The target is a DUF4388 domain-containing protein from Actinomycetes: MSTSPSVLVVLGRDETSAAVLRCVRSFTGAGLLAVRGRIVAGEPVIDEEMFTNAWFDGRADLLLDLLTAWREQGIVFELRESLADADATALELEMLRNMIEAAQQDEERC

The starting binder is a nanobody, numbered sequentially along its chain: QVQLQESGGGLVQPGSSLRLSCAASGFTFSEEDMHWVRQAPGKGPEWVSSISEDGGTTNYATSVKGRFSISRDNPSKTLYLQMNSLRPEDSAVYYCAAPVLLPLLLSGRGDKYRGQGTQVTVSS

Predicted structure:
């Protein structure tokens, strides 16, 4: 049972281009057909437990940069946050950015 | 940690050939499609070519089709770009990328994830 919330990324249902599918596969390891199915069904394509050391060290910056690039490129997505058995709630990209940047500031003071 | 090291660029005359290499580490190379992207000074980044994980499917930008050939060697985790009949407009820094890096490179947000690239300069 996880006690940390997860970040969920839900792509717009029309975002089924080969480029998007392969990017998600590269990010998550999920198969292309599974990714496409989740997009069409409005289900998350990315689902990661936040606030672990491994997530902050290896995933958080990449996720933030990817989502920012997608927003600039007009790729439609929304973010959600979920904790254990609770329903997912909306999460804004700016909130995600603030959480990640706050966690990173102490490591960059050298 | 993902690392990409491009090499093989140089200063050459028009019509010359060069072979670029990209050494990859920190991810499962054989499971990823791979791409070459280039950027000339003062211009936006340009996708050049792609190759599927097993090497069976390749694609090229119209500007390089027939002149460039992408290949890979999965045991050595190395991606290649054979560039023939080089033209001055091919002058650029060339970067390799996995698919997650591609949108970052094309948006200008790839600096902290990409390799240093390899400079190709074609001048008469």
């Amino acid at each position: 049972m996880s006690t940390s919330p997860s970040v969920l990324v839900v792509l717009g249902r029309d975002e089924t281009s080969a480029a998007v599918l392969r990017c998600v596969r590269s990010f998550t390891g999920a198969g292309l057909l599974a990714v496409r199915g989740r997009i069409v069904a409005g289900e998350p394509v990315i689902d990661e437990e936040m606030f672990t050391n491994a997530w902050f060290d290896g995933r958080a910056d990449l996720l933030l940069d990817l989502l920012t690039a997608w927003r600039e490129q007009g790729i439609v997505f929304e973010l959600r946050e979920s904790l254990a058995d609770a329903d997912a709630t909306a999460l804004e990209l700016e909130m995600l950015r603030n959480m990640i940047e706050a966690a990173q500031q102490d490591e960059e003071r050298c | 940690q993902v690392q990409l090291q491009e090499s093989g660029g140089g200063l050459v005359q028009p019509g010359s050939s060069l072979r670029l290499s990209c050494a990859a580490s920190g991810f499962t190379f054989s499971e990823e499609d791979m791409h070459w992207v280039r950027q000339a000074p003062g211009k936006g980044p340009e996708w050049v070519s792609s190759i599927s994980e097993d090497g069976g499917t390749t694609n090229y930008a119209t500007s390089v089709k027939g002149r460039f050939s992408i290949s890979r060697d999965n045991p050595s985790k190395t991606l290649y770009l054979q560039m023939n009949s080089l033209r001055p407009e091919d002058s650029a820094v060339y970067y390799c990328a996995a698919p997650v890096l591609l949108p970052l490179l094309l948006s200008g947000r790839g600096d902290k994830y990409r390799g240093q690239g390899t400079q190709v300069t074609v001048s008469s």

All structures and binding outcomes here are computed predictions, and none has been measured.

What do p.Asp33Glu and p.Arg109Ile do together? The binder's Asp33, in CDR1, forms salt bridges with target Arg22 and Arg25, while its Arg109, in CDR3, pairs with target Glu72 and touches Thr68. The variant ranks far lower than the start and is dropped. It has no reliable predicted placement, and either disturbed charge pairing could be responsible.

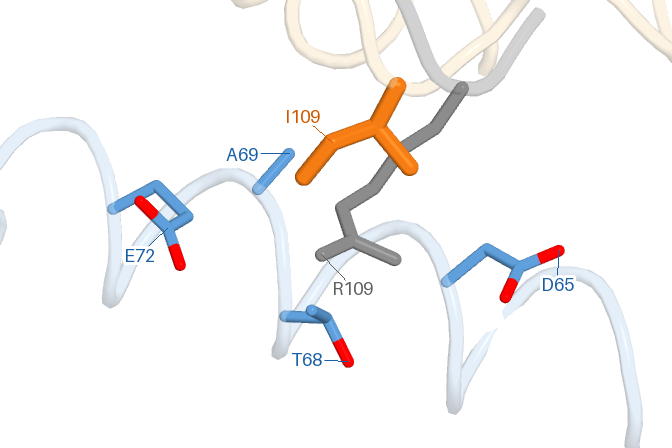
The p.Arg109Ile mutation near target Thr68 and Glu72, with the old side chain gray, the new one orange and target residues blue. Here and below, any dashes link polar atoms that lie close in one sampled model; some don't hold up in repeat predictions, and the text doesn't count them.

How does the binder respond to p.Val100Tyr with p.Pro103Val? In CDR3, Val100 rests against target Cys23, Ser26, Phe27 and Leu62, with a backbone hydrogen bond to Ser26. Pro103 touches target Cys23 and Leu66 and has a backbone hydrogen bond to Gln73.

This variant outperforms the start in silico and becomes the best design so far. Tyr100 keeps the old contacts except Cys23, and Val103 keeps the packing but loses the Gln73 bond. An aromatic ring may cover Phe27 and Leu62 more fully, though either mutation could supply the gain.

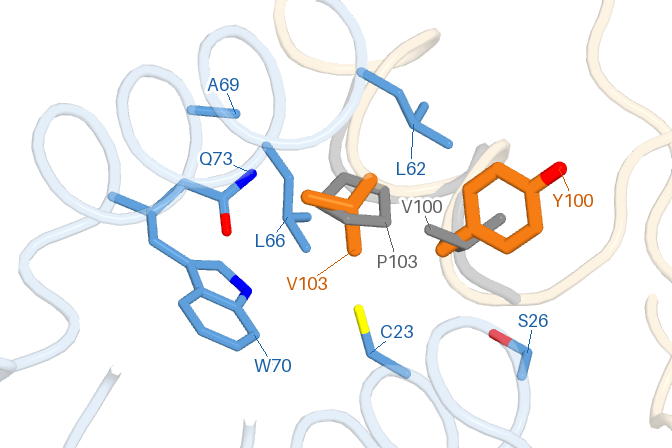
The p.Val100Tyr and p.Pro103Val mutations with target Cys23, Ser26, Leu62, Leu66 and Gln73.

What follows from p.Pro99Met and p.Tyr113Thr? Binder Pro99 lies against target Arg22 and Ser26. Tyr113, also in CDR3, touches target Leu62 and Asp65 and hydrogen-bonds to Asp65 and the backbone of Asp61 and Leu62. The variant is expected to be a much weaker binder than the best design so far, and its position on the target is uncertain. Threonine probably cannot span tyrosine's contacts, and losing proline may loosen the loop.

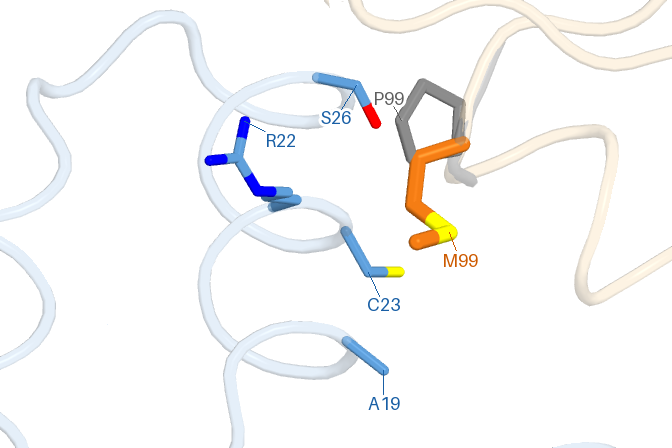
The p.Pro99Met mutation, overlaid on the earlier pose, beside target Arg22 and Ser26.

What about p.Leu105Ile with p.Ser107Ala, both in CDR3? Leu105 has no consistent contact with the target, and Ser107 touches target Ala69. The pair ranks higher, and both mutations are carried forward. Ile105 still has no steady partner and Ala107 still touches Ala69, so the contacts do not explain the gain. Alanine may simply suit that small nonpolar neighbour better.

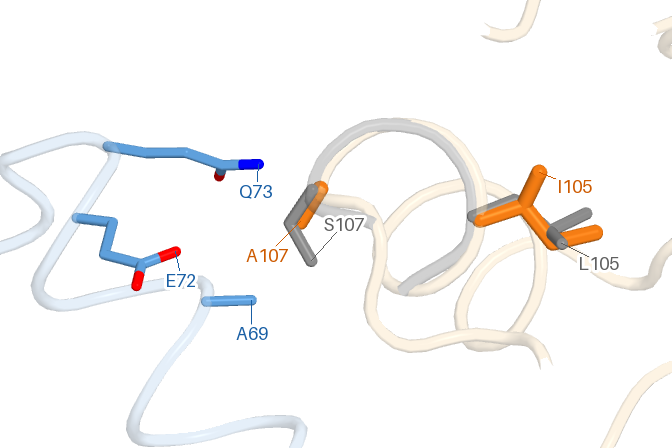
The p.Leu105Ile and p.Ser107Ala mutations with target Ala69, Glu72 and Gln73.

How do p.Tyr100Phe and p.Leu104Asp fare? Binder Tyr100 sits against target Ser26, Phe27 and Leu62, and its CDR3 neighbour Leu104 against target Asp65 and Leu66. The variant underperforms the best design so far by a wide margin in silico, with no dependable binding geometry. Aspartate would put a negative charge beside Asp65 and remove nonpolar packing, although the loss of tyrosine's hydroxyl may also matter.

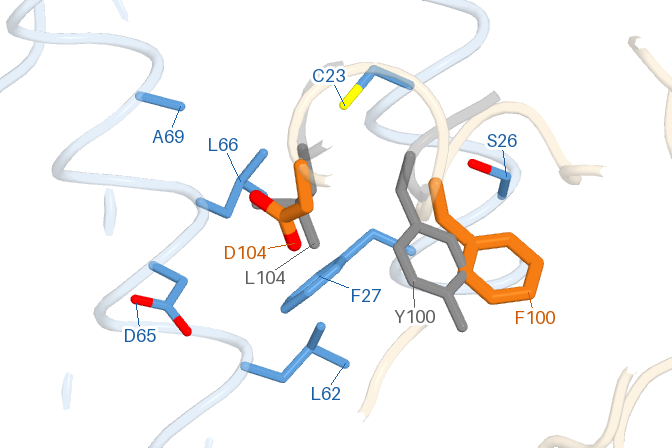
The p.Tyr100Phe and p.Leu104Asp mutations, overlaid on the earlier pose, with target Phe27, Leu62, Asp65 and Leu66.

What happens with p.Asp33Asn and p.Tyr113Gln? Binder Asp33 pairs with target Arg22 and Arg25, and binder Tyr113 hydrogen-bonds to target Asp61, Leu62 and Asp65. The result ranks far lower, and the binder cannot be placed with confidence. Asparagine lacks the charge for salt bridges and glutamine lacks a ring for packing, so both are plausible causes.

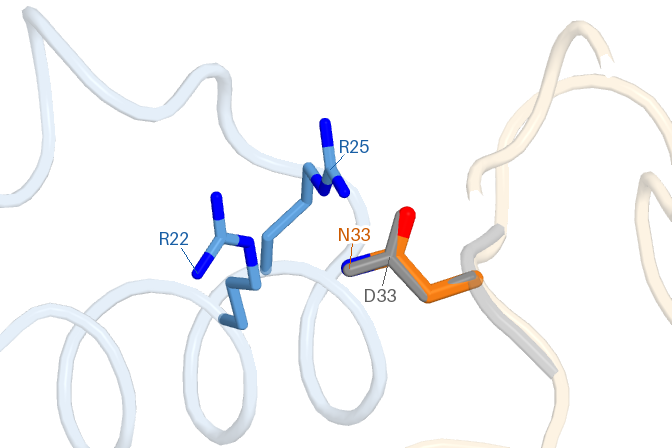
The p.Asp33Asn mutation, overlaid on the earlier pose, beside target Arg22 and Arg25.

What does p.Tyr100Ala do alone? The binder's tyrosine contacts target Ser26, Phe27 and Leu62, and its backbone hydrogen-bonds to Ser26. This variant is expected to be a far weaker binder, and no trustworthy arrangement emerges for the complex. Since alanine retains the backbone groups, the loss suggests that the side chain's packing is important.

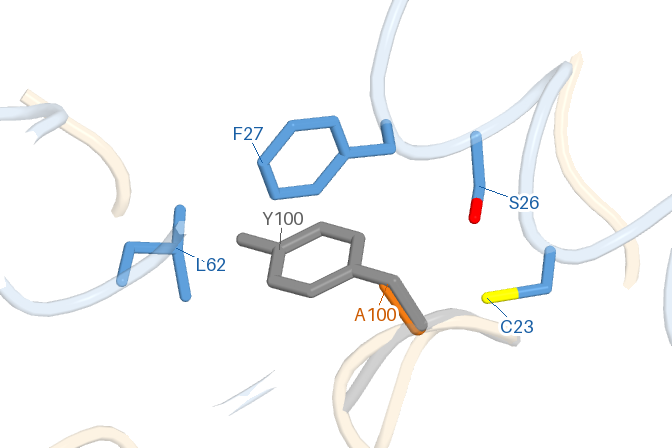
The p.Tyr100Ala mutation, overlaid on the earlier pose, with target Ser26, Phe27 and Leu62.

Where does p.Tyr100Leu with p.Arg109Ile rank? Binder Tyr100 covers the target patch around Phe27, while binder Arg109 touches target Thr68 and Ala69 and pairs with Glu72. The variant ranks far below the best design so far. Its contacts cannot be assigned reliably, but it gives up both a flat ring and a positive charge, and either might account for the drop.

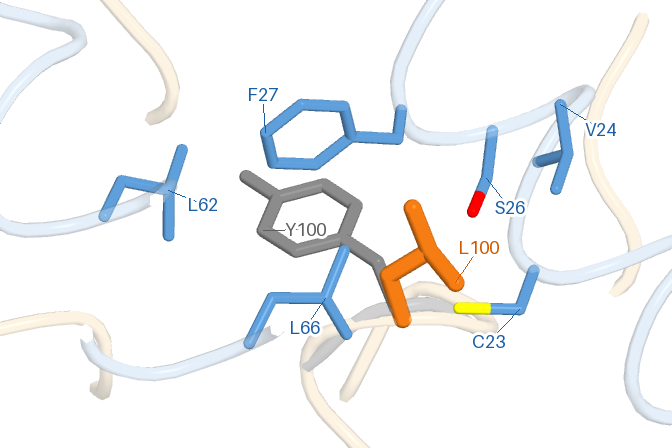
The p.Tyr100Leu mutation, overlaid on the earlier pose, with target Ser26, Phe27, Leu62 and Leu66.

What is the effect of p.Glu32Asp? In the best design so far, Glu32 of CDR1 rests against target Ser26. The variant outperforms that design in silico and takes its place. Asp32 keeps the Ser26 contact and adds a salt bridge to target Arg25. The shorter side chain seems to hold the same charge in a better position for the arginine.

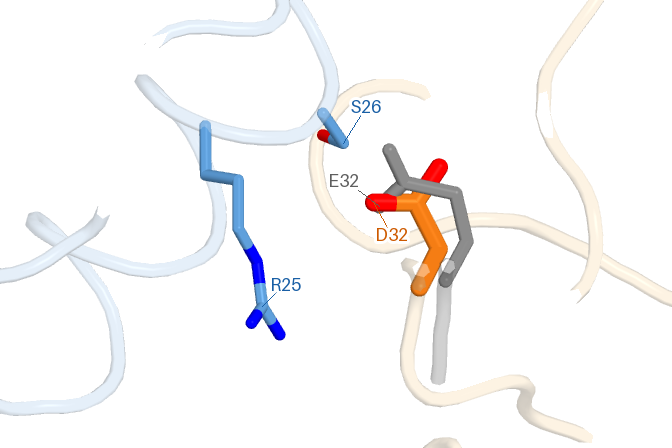
The p.Glu32Asp mutation beside target Arg25 and Ser26.

How does p.Tyr100Ile combine with p.Val103Pro? Binder Tyr100 lies on target Ser26, Phe27 and Leu62, and binder Val103 on target Cys23 and Leu66. The combination ranks much lower. Pro103 regains its backbone bond to target Gln73, and Ile100 adds contact with Leu66 but loses the backbone bond to Ser26. Elsewhere, binder Asp32 leaves Ser26 and binder Lys112 loses its salt bridge to target Asp61, which suggests a wider shift in the fit.

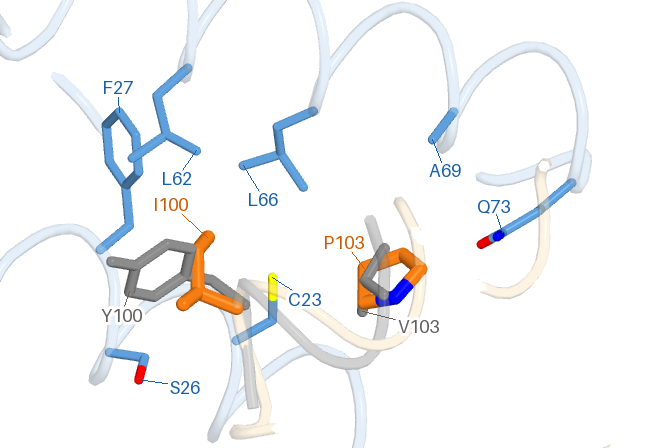
The p.Tyr100Ile and p.Val103Pro mutations with target Ser26, Phe27, Leu62, Leu66 and Gln73.

What comes of p.Glu31Trp in CDR1? Glu31 makes a backbone hydrogen bond to target Arg25. The variant is expected to be a weaker binder than the best design so far. Trp31 makes no lasting target contact. Its bulk may displace the backbone, and removing an acid near the target's arginines may also cost some attraction.

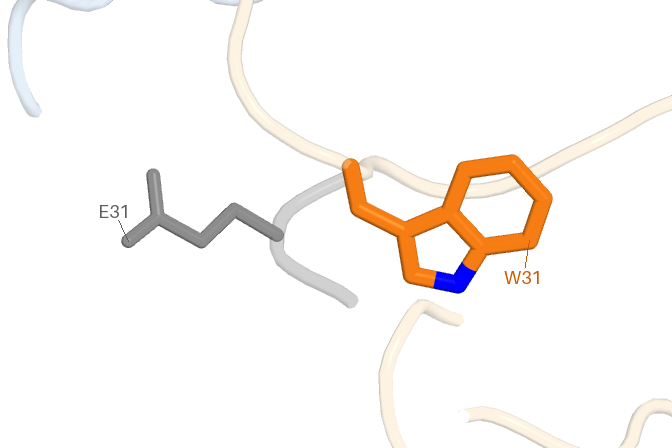
The p.Glu31Trp mutation, with no target residue close enough to be drawn.

How does p.Leu104Val compare? Binder Leu104 lies against target Asp65 and Leu66. The variant underperforms in silico. Val104 touches the same two residues, so the list of partners does not explain the difference, but the shorter side chain may fill the space less snugly.

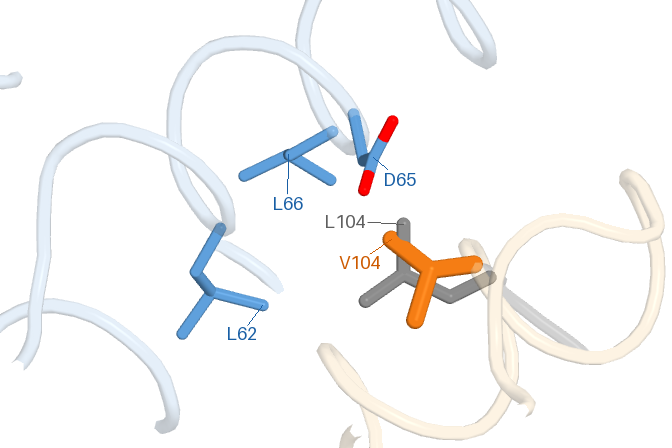
The p.Leu104Val mutation with target Leu62, Asp65 and Leu66.

What if p.Tyr100Phe comes with p.Leu104Gln? Binder Tyr100 meets target Ser26, Phe27 and Leu62, and binder Leu104 meets target Asp65 and Leu66. This pair ranks far lower and yields no convincing placement. Glutamine is neutral, so charge repulsion cannot explain both Phe100 variants. A polar residue at 104, the missing hydroxyl at 100, or both may be unfavorable.

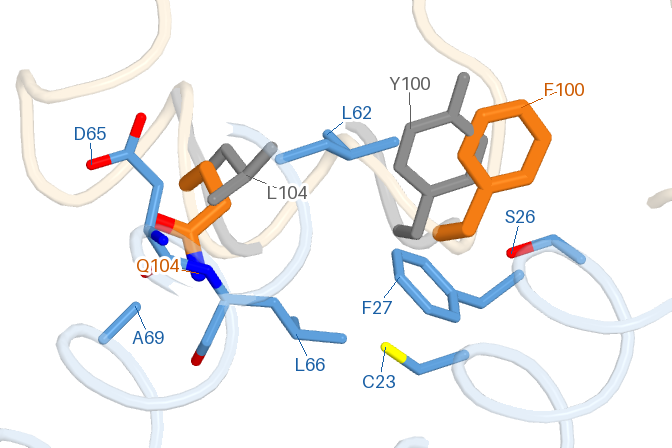
The p.Tyr100Phe and p.Leu104Gln mutations, overlaid on the earlier pose, with target Phe27, Leu62, Asp65 and Leu66.

What results from p.Asp32Glu and p.Tyr100Ile? Binder Asp32 pairs with target Arg25 and touches Ser26, while binder Tyr100 bonds to Ser26 through its backbone and covers target Phe27 and Leu62. A much weaker binder is expected. Glu32 trades the salt bridge for a hydrogen bond to Ser26, and Ile100 keeps the packing partners without the backbone bond. Binder Leu104 also loses target Leu66, and binder Tyr113 its bond to the Leu62 backbone, so CDR3 may sit differently.

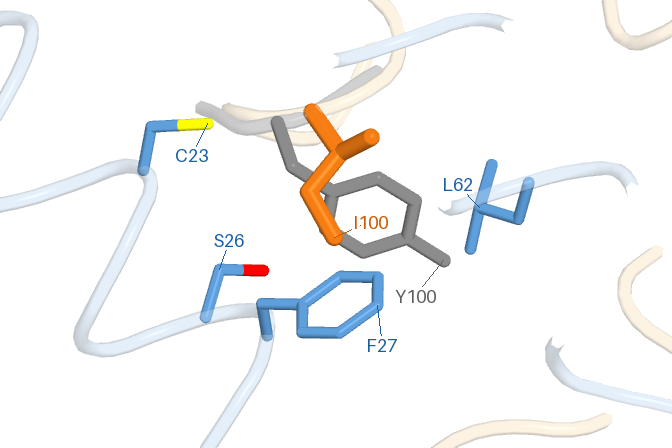
The p.Tyr100Ile mutation with target Cys23, Ser26, Phe27 and Leu62.

How do p.Tyr100Leu and p.Lys112Ala play out? Binder Tyr100 contacts target Ser26, Phe27 and Leu62, and Lys112 of CDR3 forms salt bridges with target Asp61 and Asp65. The variant greatly underperforms in silico. Leu100 touches target Phe27, Leu62 and Leu66 but leaves Ser26, and Ala112 has no stable partner. Binder Asp32 also loses Ser26, while binder Asp33 and Glu53 lose their salt bridges to target Arg25. Changes in CDR3 thus appear to unsettle the other loops.

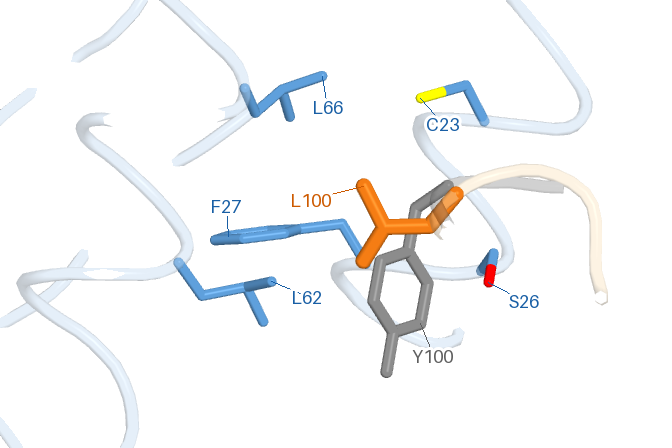
The p.Tyr100Leu mutation with target Ser26, Phe27, Leu62 and Leu66.

What do p.Glu53Arg and p.Tyr113Gly bring? Glu53, in CDR2, pairs with target Arg22 and Arg25, and binder Tyr113 engages target Asp61, Leu62 and Asp65. The variant ranks far lower than the best design so far, with its binding position unresolved. Arginine would probably be repelled by the target's arginines, and glycine removes the tyrosine side chain entirely, but the two effects cannot be separated.

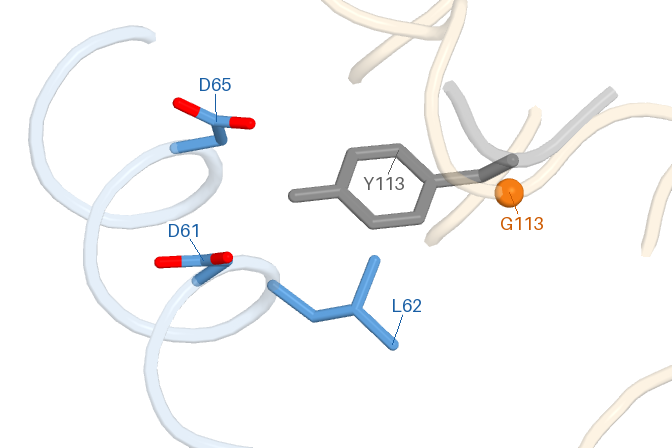
The p.Tyr113Gly mutation with target Asp61, Leu62 and Asp65.

The best design overall carries p.Glu32Asp, p.Val100Tyr, p.Pro103Val, p.Leu105Ile and p.Ser107Ala. It ranks far higher than the start, and its interface is predicted with confidence.

Its sequence is: QVQLQESGGGLVQPGSSLRLSCAASGFTFSEDDMHWVRQAPGKGPEWVSSISEDGGTTNYATSVKGRFSISRDNPSKTLYLQMNSLRPEDSAVYYCAAPYLLVLILAGRGDKYRGQGTQVTVSS

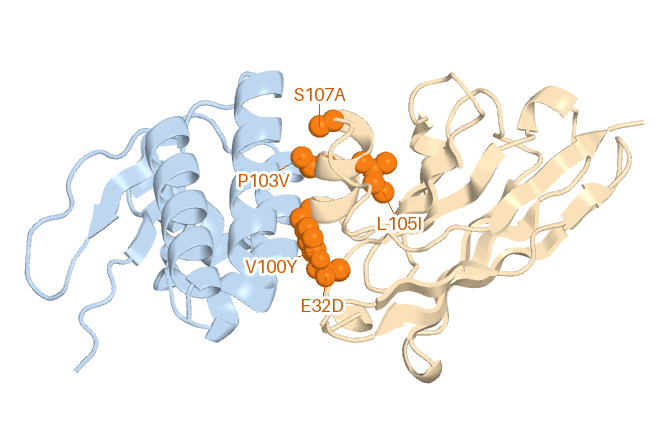
The whole final complex, with the target pale blue, the binder pale orange and side chains that differ from the start as orange spheres.

Against this helical surface, the predictions favor a binder with a nonpolar center and complementary charges on either side. At the center, they favor binder Tyr100 on target Ser26, Phe27 and Leu62, and binder Leu104 on target Asp65 and Leu66. Single mutations show that tyrosine is strongly preferred to alanine at 100, and leucine preferred to valine at 104. Binder Val103, on target Cys23 and Leu66, and binder Ala107, on target Ala69, extend this packing, though they and Ile105 are supported only as parts of pairs.

On one side, target Arg22 and Arg25 are best met by the binder's acids: Asp32, Asp33 and Glu53, with Glu31 adding a backbone bond. On the other, binder Arg109 pairs with target Glu72 and binder Lys112 with target Asp61 and Asp65, where binder Tyr113 supplies packing and hydrogen bonds.

The predictions argue against shrinking binder residues 100 or 104, or placing tryptophan at 31. With less certainty, because these mutations come in pairs, they also disfavor other replacements for Tyr100, polar residues at 104, removing or reversing the paired charges, and replacing Pro99 or Tyr113.